# A nanobody against a PRC-barrel protein, one variant at a time

A lone methionine sits on a strand of this target, in a mostly polar site that also takes in loops rich in aspartate. The target is a PRC-barrel domain containing protein from Halobacteriales, possibly just one domain of it, and the binder is a nanobody (VHH). Every structure and binding outcome here is a prediction, with no experimental affinity data behind it.

Target sequence: MAEPITEADQGKQVVGQDGESIGTIMKVDQGVAHVNLDSDLPESVKQRFDWGDQDDYTLQETDVESVTDNEVVISPGRE

Starting nanobody: QVQLQESGGGLVQPGGSLRLSCAASGSFFKINLSGWYRQAPGKQREQVATIFDDGNIKYADSVKGRFTISRDNAKNTVYLQMNSLKPEDTAVYYCNANYTLYSGRNKASWGQGTQVTVSS

Backbone model:
Amino acid sequence: MAEPITEADQGKQVVGQDGESIGTIMKVDQGVAHVNLDSDLPESVKQRFDWGDQDDYTLQETDVESVTDNEVVISPGRE
Amino acid sequence: QVQLQESGGGLVQPGGSLRLSCAASGSFFKINLSGWYRQAPGKQREQVATIFDDGNIKYADSVKGRFTISRDNAKNTVYLQMNSLKPEDTAVYYCNANYTLYSGRNKASWGQGTQVTVSS
């Protein structure tokens, strides 16, 4: 079970399981992390995580694979 | 898109000081959160210092009391004053900014990094 995301995680880098940079935690509200995606995020990464052209992305605790001291690692995308 | 340019890195002896700058440029944006991160070879990128929109500041425990983040909103520039540098501070330092474009879209950008080396 991944650890809960809290306000202490604001500012952490969000990465995929291969270490690829995804975005940054901007704000955390009650376990829901609001993530600003990297502006140069490859289209293939967006499609793998089903993010289309959306600007505002949220992570529920169930989307989170792990939280380390340095990073939030998210679960693999749907494909 | 917002471009970030770091400067101020270099080689310095232990106990020395450096000041990093990160200038953001682009059309019609507002920075909401910005900060400094670092990555040494073989390690994860570490959050070093973050300044939030409300003025709150977060430092990694390893740099508290030695590093100071500040910003100049008129110049869209964030600074990292690094004092009492130690060999373990050696890393590539990256600037990150979270911003809102005039269109209302929220994005994050990373700089290309600036090397800081602390060695006698």

Numbering runs sequentially along each chain, without an antibody scheme. All changes are in the nanobody, and target residues are marked as such. Each variant is built on the current lead, initially the starting design, and is dropped if it fares worse.

## F52->H/Y99->L/N106->P

F52 in CDR2 rests against target Q10. In CDR3, Y99 grazes target N36 and S39, and N106 hydrogen-bonds to target D56. Predicted binding is sharply reduced, and no reliable pose emerges. Proline cannot donate a hydrogen bond and restricts the backbone, which may upset the loop, though the other changes could contribute.

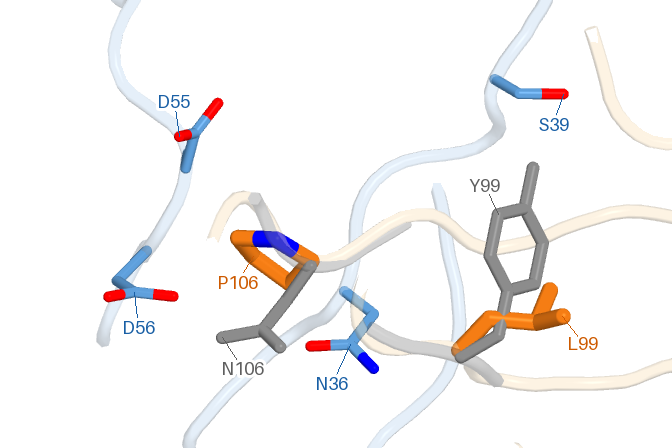
N106->P and Y99->L are laid onto the lead's pose near target N36, S39, D55 and D56, with old side chains gray, new ones orange and target residues blue. Dashes in these pictures mark polar contacts in a single prediction; the discussion ignores those that don't recur across predictions.

## N32->S/K58->D/R105->S

N32 in CDR1 has no stable contact. K58 in CDR2 hydrogen-bonds to the backbone of target A8 and Q10, while R105 in CDR3 forms a salt bridge with target D55 and bonds to the backbone of target D53. The modelled interaction gets much weaker, leaving the placement uncertain. Removing positive charges and adding a negative one probably suits this acidic surface poorly.

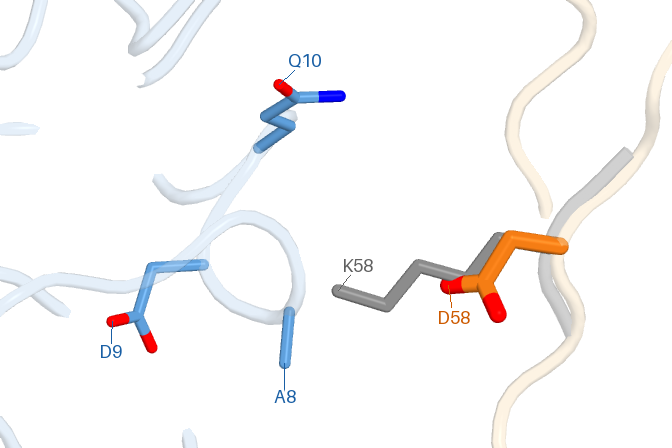
K58->D is overlaid on the lead's pose beside target A8, D9 and Q10.

## N98->T/S109->L

Both positions are in CDR3. N98 lies against target T24 and N36 and hydrogen-bonds to the latter, and S109 hydrogen-bonds to target S39. This pair greatly reduces predicted binding, with no dependable pose. Threonine may be too short to replace the amide, and leucine has no hydroxyl, but the effects cannot be separated.

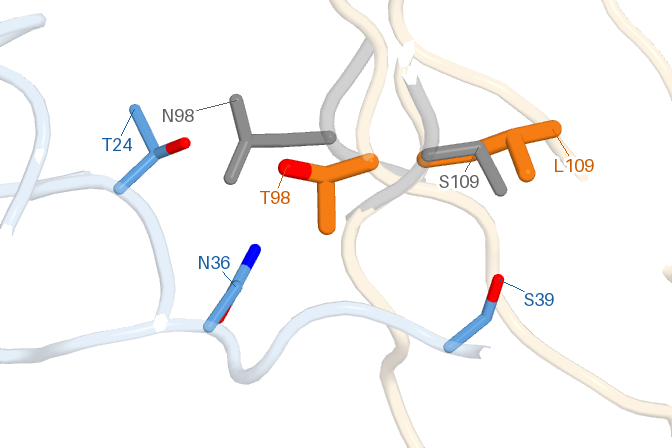
N98->T and S109->L are placed on the lead's pose with target T24, N36 and S39.

## N32->D/F52->Y/N106->I

N32 makes no lasting contact, F52 touches target Q10, and N106 bonds to target D56. The result is a far weaker modelled interaction and no settled pose. Isoleucine offers a carboxylate no hydrogen-bond partner, and the new aspartate may be unwelcome near an acidic target.

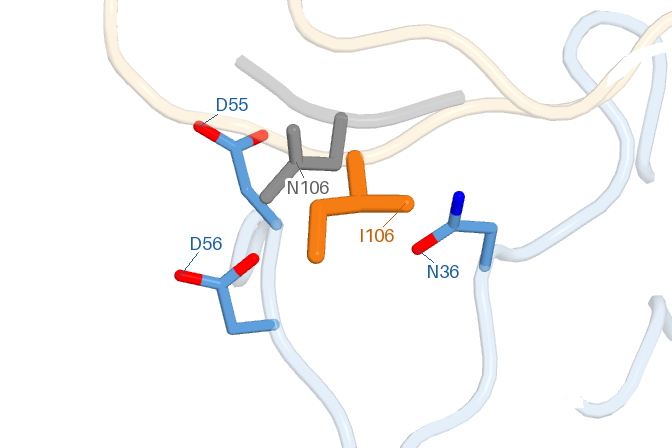
N106->I is superimposed on the lead's pose near target N36, D55 and D56.

## N32->R/L33->F/N106->T

L33 in CDR1 sits against target M26, the site's methionine, while its neighbour N32 is largely free. N106 again starts with its bond to target D56. Predicted binding is heavily reduced, and the complex cannot be placed with confidence. A rigid ring might crowd the methionine, or threonine might fall short of the aspartate.

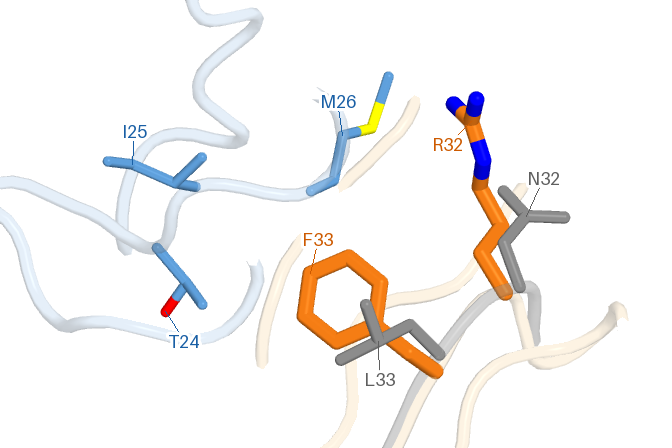
L33->F and N32->R are shown with target T24, I25 and M26.

## N32->D/N98->I

N32 has no steady partner, whereas N98 contacts target T24 and N36. Here the modelled interaction gets much weaker and yields no trustworthy pose. Losing the amide's hydrogen bond is a plausible cause, although the added negative charge may matter too.

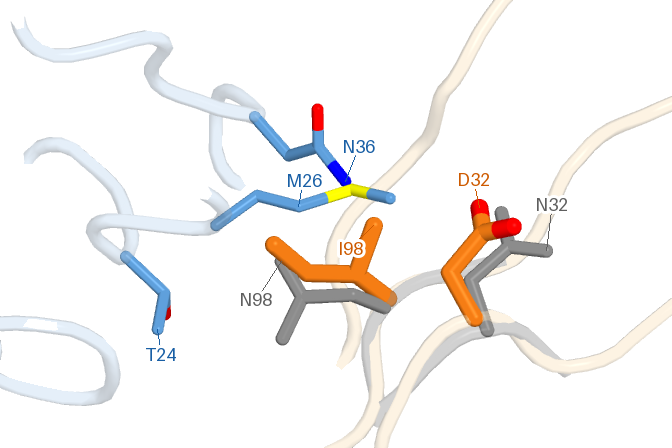
N98->I and N32->D are laid over the lead's pose by target T24, M26 and N36.

## S109->F

This single change replaces the CDR3 serine that hydrogen-bonds to target S39. Predicted binding is improved, and the variant becomes the current lead.

F109 now lies against target S39. Elsewhere, N32 gains a hydrogen bond to target N36, and N106 loses its bond to target D56. The ring's contact may compensate for the missing hydroxyl, but a small shift across the interface could equally explain the gain.

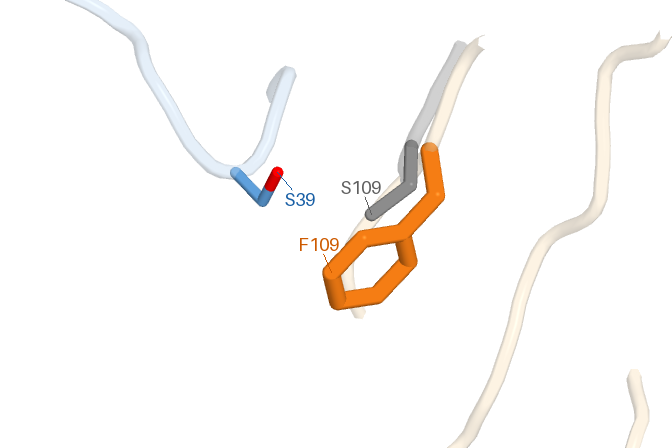
S109->F is shown next to target S39.

## L33->M/F52->M/K107->R

L33 contacts target M26, and F52 contacts target Q10. K107 in CDR3 leans on target S39 and lies near the like-charged target K46. The modelled interaction gets stronger, so all three changes are carried forward.

R107 keeps the S39 contact while adding a salt bridge to target D53 and a hydrogen bond to the backbone of target Q54. M33 touches target G11 and M26, and M52 just brushes target M26. In the framework, Q44 gains a bond to target T68 and R45 settles against target Q13. N32 loses its contacts with target M26 and N36, and N98 comes off target T24.

Arginine's broad, hydrogen-donating tip seems well suited to the acidic loop, and flexible methionines may fit around the target's own. This variant cannot assign the credit among them.

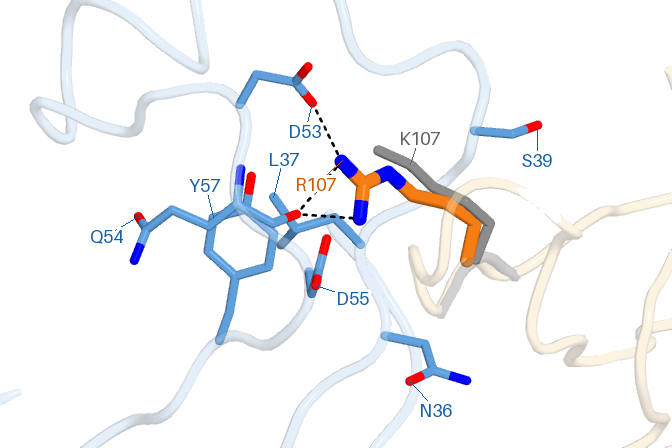
K107->R is shown among target S39, D53, Q54 and D55.

## N32->K/F109->S

In the current lead, N32 only skims target M26 and N36, and F109 rests on target S39. With the lysine added and the original serine restored, predicted binding is improved. This variant takes over as the current lead.

S109 recovers its hydrogen bond to target S39, and Y99 gains one to the same residue. Framework Q47 bonds to the backbone of target Q10, and N98 returns to target T24. K32 hardly touches target M26, so any benefit from it may be long-range attraction to an acidic protein. Since phenylalanine helped earlier, the preference at 109 may depend on its surroundings, or the lysine may account for the gain.

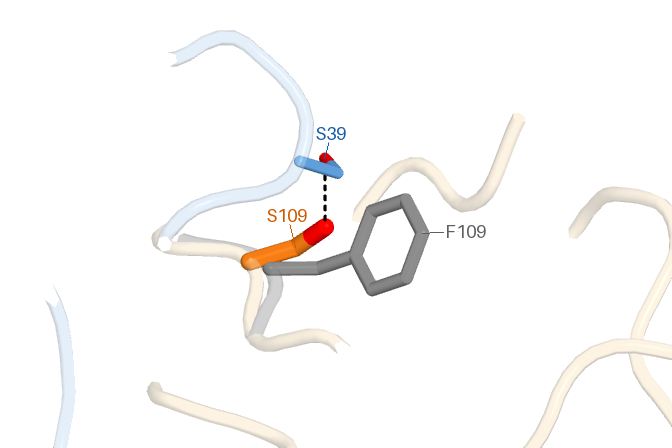
F109->S is shown beside target S39.

## R107->I

R107 contacts target S39, forms a salt bridge with target D53 and bonds to the backbone of target Q54. With this change alone, the modelled interaction gets weaker.

I107 keeps only the S39 contact. Y99 loses its bond to that serine and Q44 comes off target T68. New bonds from Q44 to target N70 and from N106 to the backbone of target D55 apparently do not compensate. The likely lesson is that arginine's charged tip contributes something that hydrophobic bulk cannot.

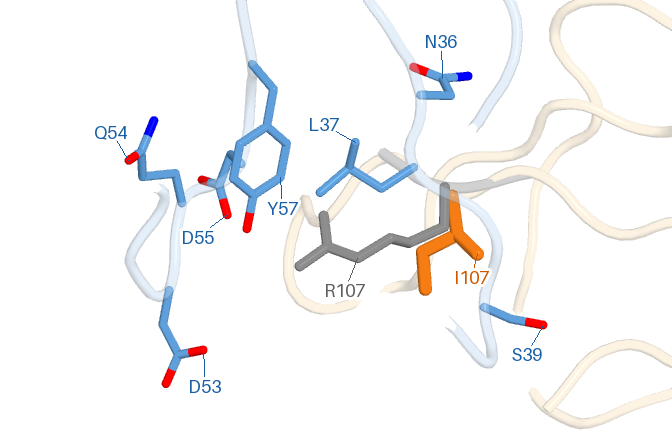
R107->I is shown with target S39, D53, Q54 and D55.

## R105->H/R107->I/A108->K

R105 now forms salt bridges with target D53 and D55, and R107 also pairs with target D53. A108 sits against target N36 and makes backbone-to-backbone hydrogen bonds with target L37 and S39. Predicted binding is drastically reduced, and no credible pose remains. Both arginines are gone, and a long lysine may not fit where the two backbones run so close.

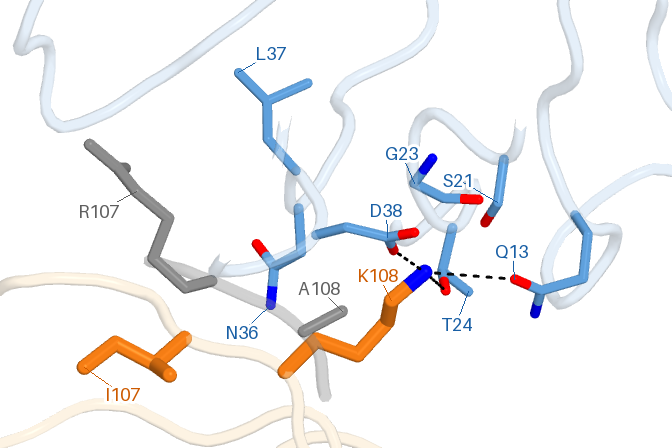
A108->K and R107->I are shown near target T24, N36, L37 and D38.

## K32->R/N98->D

K32 grazes target M26, while N98 touches target T24 and bonds to target N36. Together the changes make the modelled interaction far weaker, with the pose unresolved. Aspartate keeps asparagine's shape but trades a hydrogen-bond donor for negative charge. That makes it the likelier cause, though R32 is not cleared.

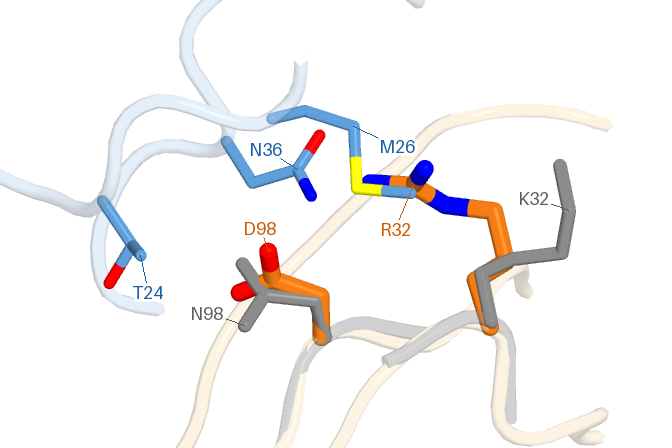
N98->D and K32->R are mapped onto the lead's pose with target T24, M26 and N36.

## K58->H/N98->Q/N106->H

K58 bonds to the backbone of target A8 and Q10, and N98 to target N36. N106 bonds to target D56 and pairs backbone to backbone with target D55. A large reduction in predicted binding follows, without a convincing pose. All three replacements can still form hydrogen bonds, which suggests that reach and geometry matter, or perhaps the lysine's charge.

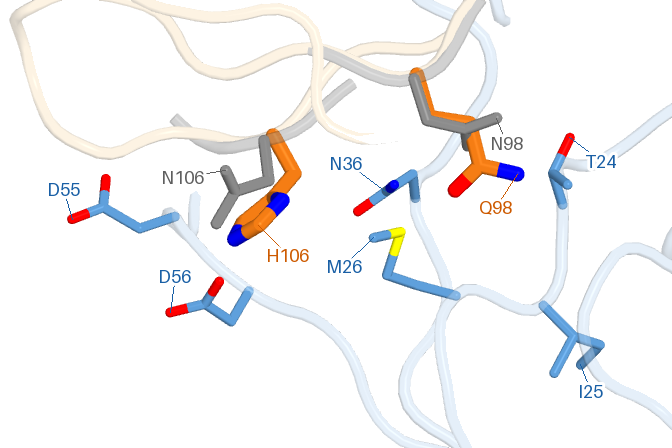
N106->H and N98->Q are overlaid on the lead's pose near target T24, N36, D55 and D56.

## N98->P/Y99->S

These CDR3 neighbours hydrogen-bond to target N36 and S39, respectively. The modelled interaction gets much weaker, and the nanobody finds no clear placement. Proline may distort the start of the loop as well as removing the amide, and serine probably cannot reach as far as tyrosine's hydroxyl.

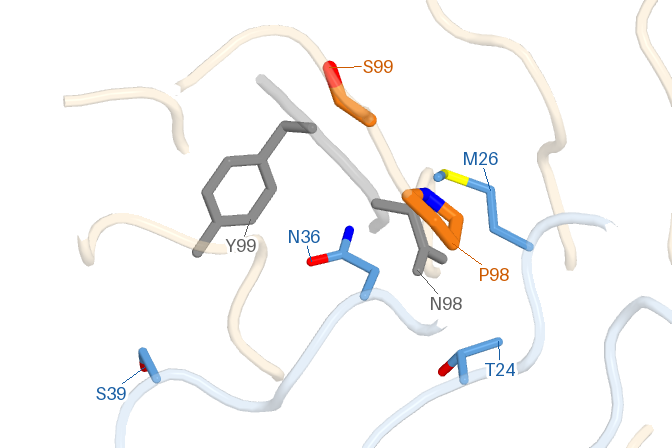
N98->P and Y99->S are shown with target T24, N36 and S39.

## G104->L/R107->S

G104 in CDR3 makes a glancing contact with target D55, and R107 engages target S39, D53 and Q54. Predicted binding is strongly reduced.

L104 finds no stable partner, S107 only brushes target N36, L37 and S39, and N106 loses its bond to target D56. Serine gives up both the charge and the packing of arginine. Replacing glycine may also block a turn that the loop needs.

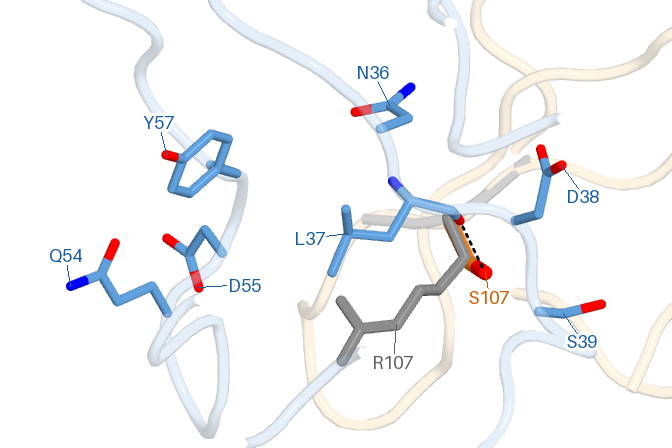
R107->S is shown among target N36, L37, S39, Q54 and D55.

## R107->I/S109->L

R107 links target S39 with target D53 and Q54, and S109 hydrogen-bonds to the same serine. The modelled interaction gets far weaker, a larger loss than with R107->I alone.

Both new side chains make only faint contact around target S39. Y99 loses its bond there, R105 no longer rests on target D55, and Q44 leaves target T68. Gains by M33 at target G11 and N106 at the target D55 backbone seem insufficient. The comparison points to an extra cost from L109. Size alone is an unlikely reason, given the phenylalanine result, but leucine supplies neither serine's bond nor the ring's packing.

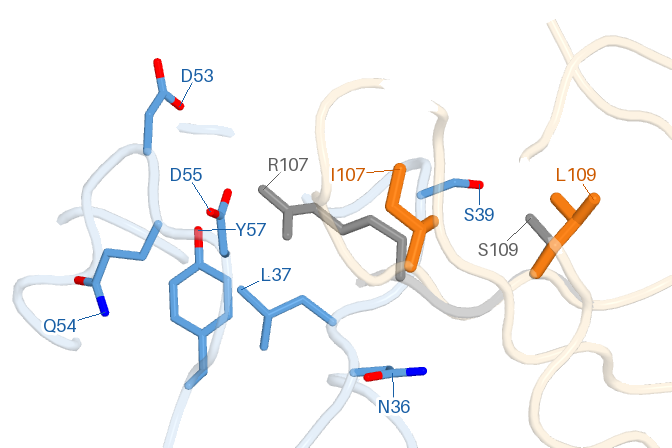
R107->I and S109->L are shown with target N36, L37, S39 and D53.

## N98->D/R107->L

N98 contacts target T24 and N36, and R107 holds its salt bridge to target D53. Predicted binding is much reduced, and the pose becomes unreliable. Both changes make CDR3 more negative against an acidic partner, and each removes a hydrogen-bond donor, so both may contribute.

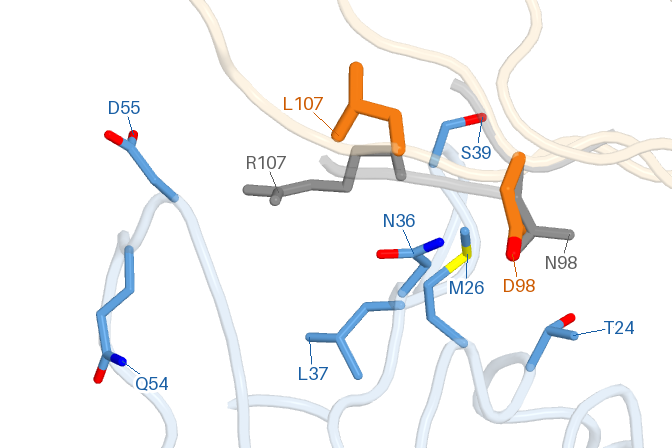
R107->L and N98->D are laid onto the lead's pose near target T24, N36, S39 and D55.

## N98->R/R105->N

N98 bonds to target N36, while R105 pairs with target D53 and D55. The outcome is a much weaker modelled interaction with no secure pose. Net charge stays the same, so the location of the charge probably matters. Arginine may be too large at 98, and asparagine cannot form salt bridges at 105.

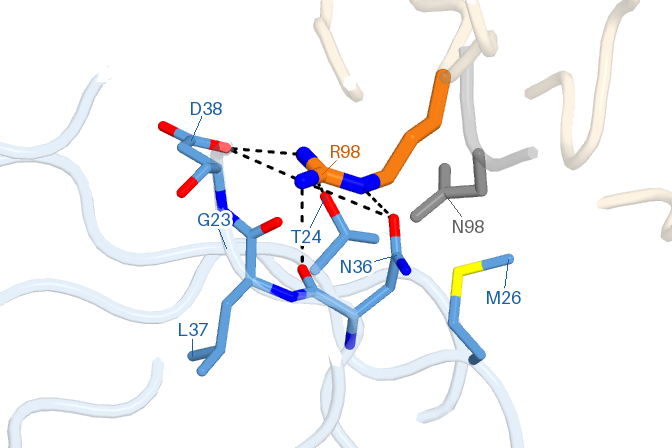
N98->R is shown beside target T24, M26, N36 and L37.

## The resulting design and what the target wants

The best design overall comes from the N32->K/F109->S variant and differs from the start by N32->K/L33->M/F52->M/K107->R. Its predicted binding is greatly improved over the starting nanobody, and its interface is modelled with confidence.

Final nanobody: QVQLQESGGGLVQPGGSLRLSCAASGSFFKIKMSGWYRQAPGKQREQVATIMDDGNIKYADSVKGRFTISRDNAKNTVYLQMNSLKPEDTAVYYCNANYTLYSGRNRASWGQGTQVTVSS

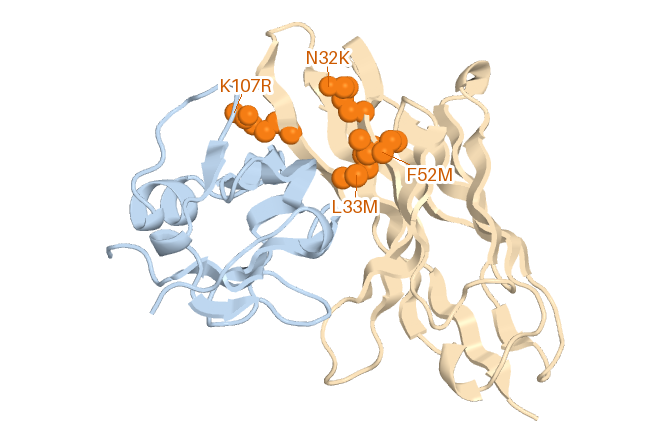
The whole final complex is shown with the target pale blue, the nanobody pale orange and the side chains that differ from the start as orange spheres.

The predictions favor arginines at 105 and 107, facing the target's acidic D53 to D56 loop, with N106 bonding to it between them. The evidence is most direct for R107, which is tested alone. They also favor a small residue at 108, where the backbone pairs with target L37 and S39. Y99 and S109 supply hydroxyls to target S39, although phenylalanine also serves at 109 in an earlier background.

Asparagine looks like the safest choice at 98, against target T24 and N36. Every variant replacing it loses a reliable pose, though each carries another change too. Flexible, hydrophobic M33 and M52 cover target M26, and K58 donates to the backbone of target A8 and Q10. Untested residues support the rest, including Y37 and Q47 at target G11, Q44 at target T68 and E71, N96 at target T24, and W110 at target Q13 and D38.

On these predictions, avoid adding acidic side chains, removing the interface's positive charges, putting proline at 98 or 106, or swapping CDR3's hydrogen-bonding residues for leucine or isoleucine.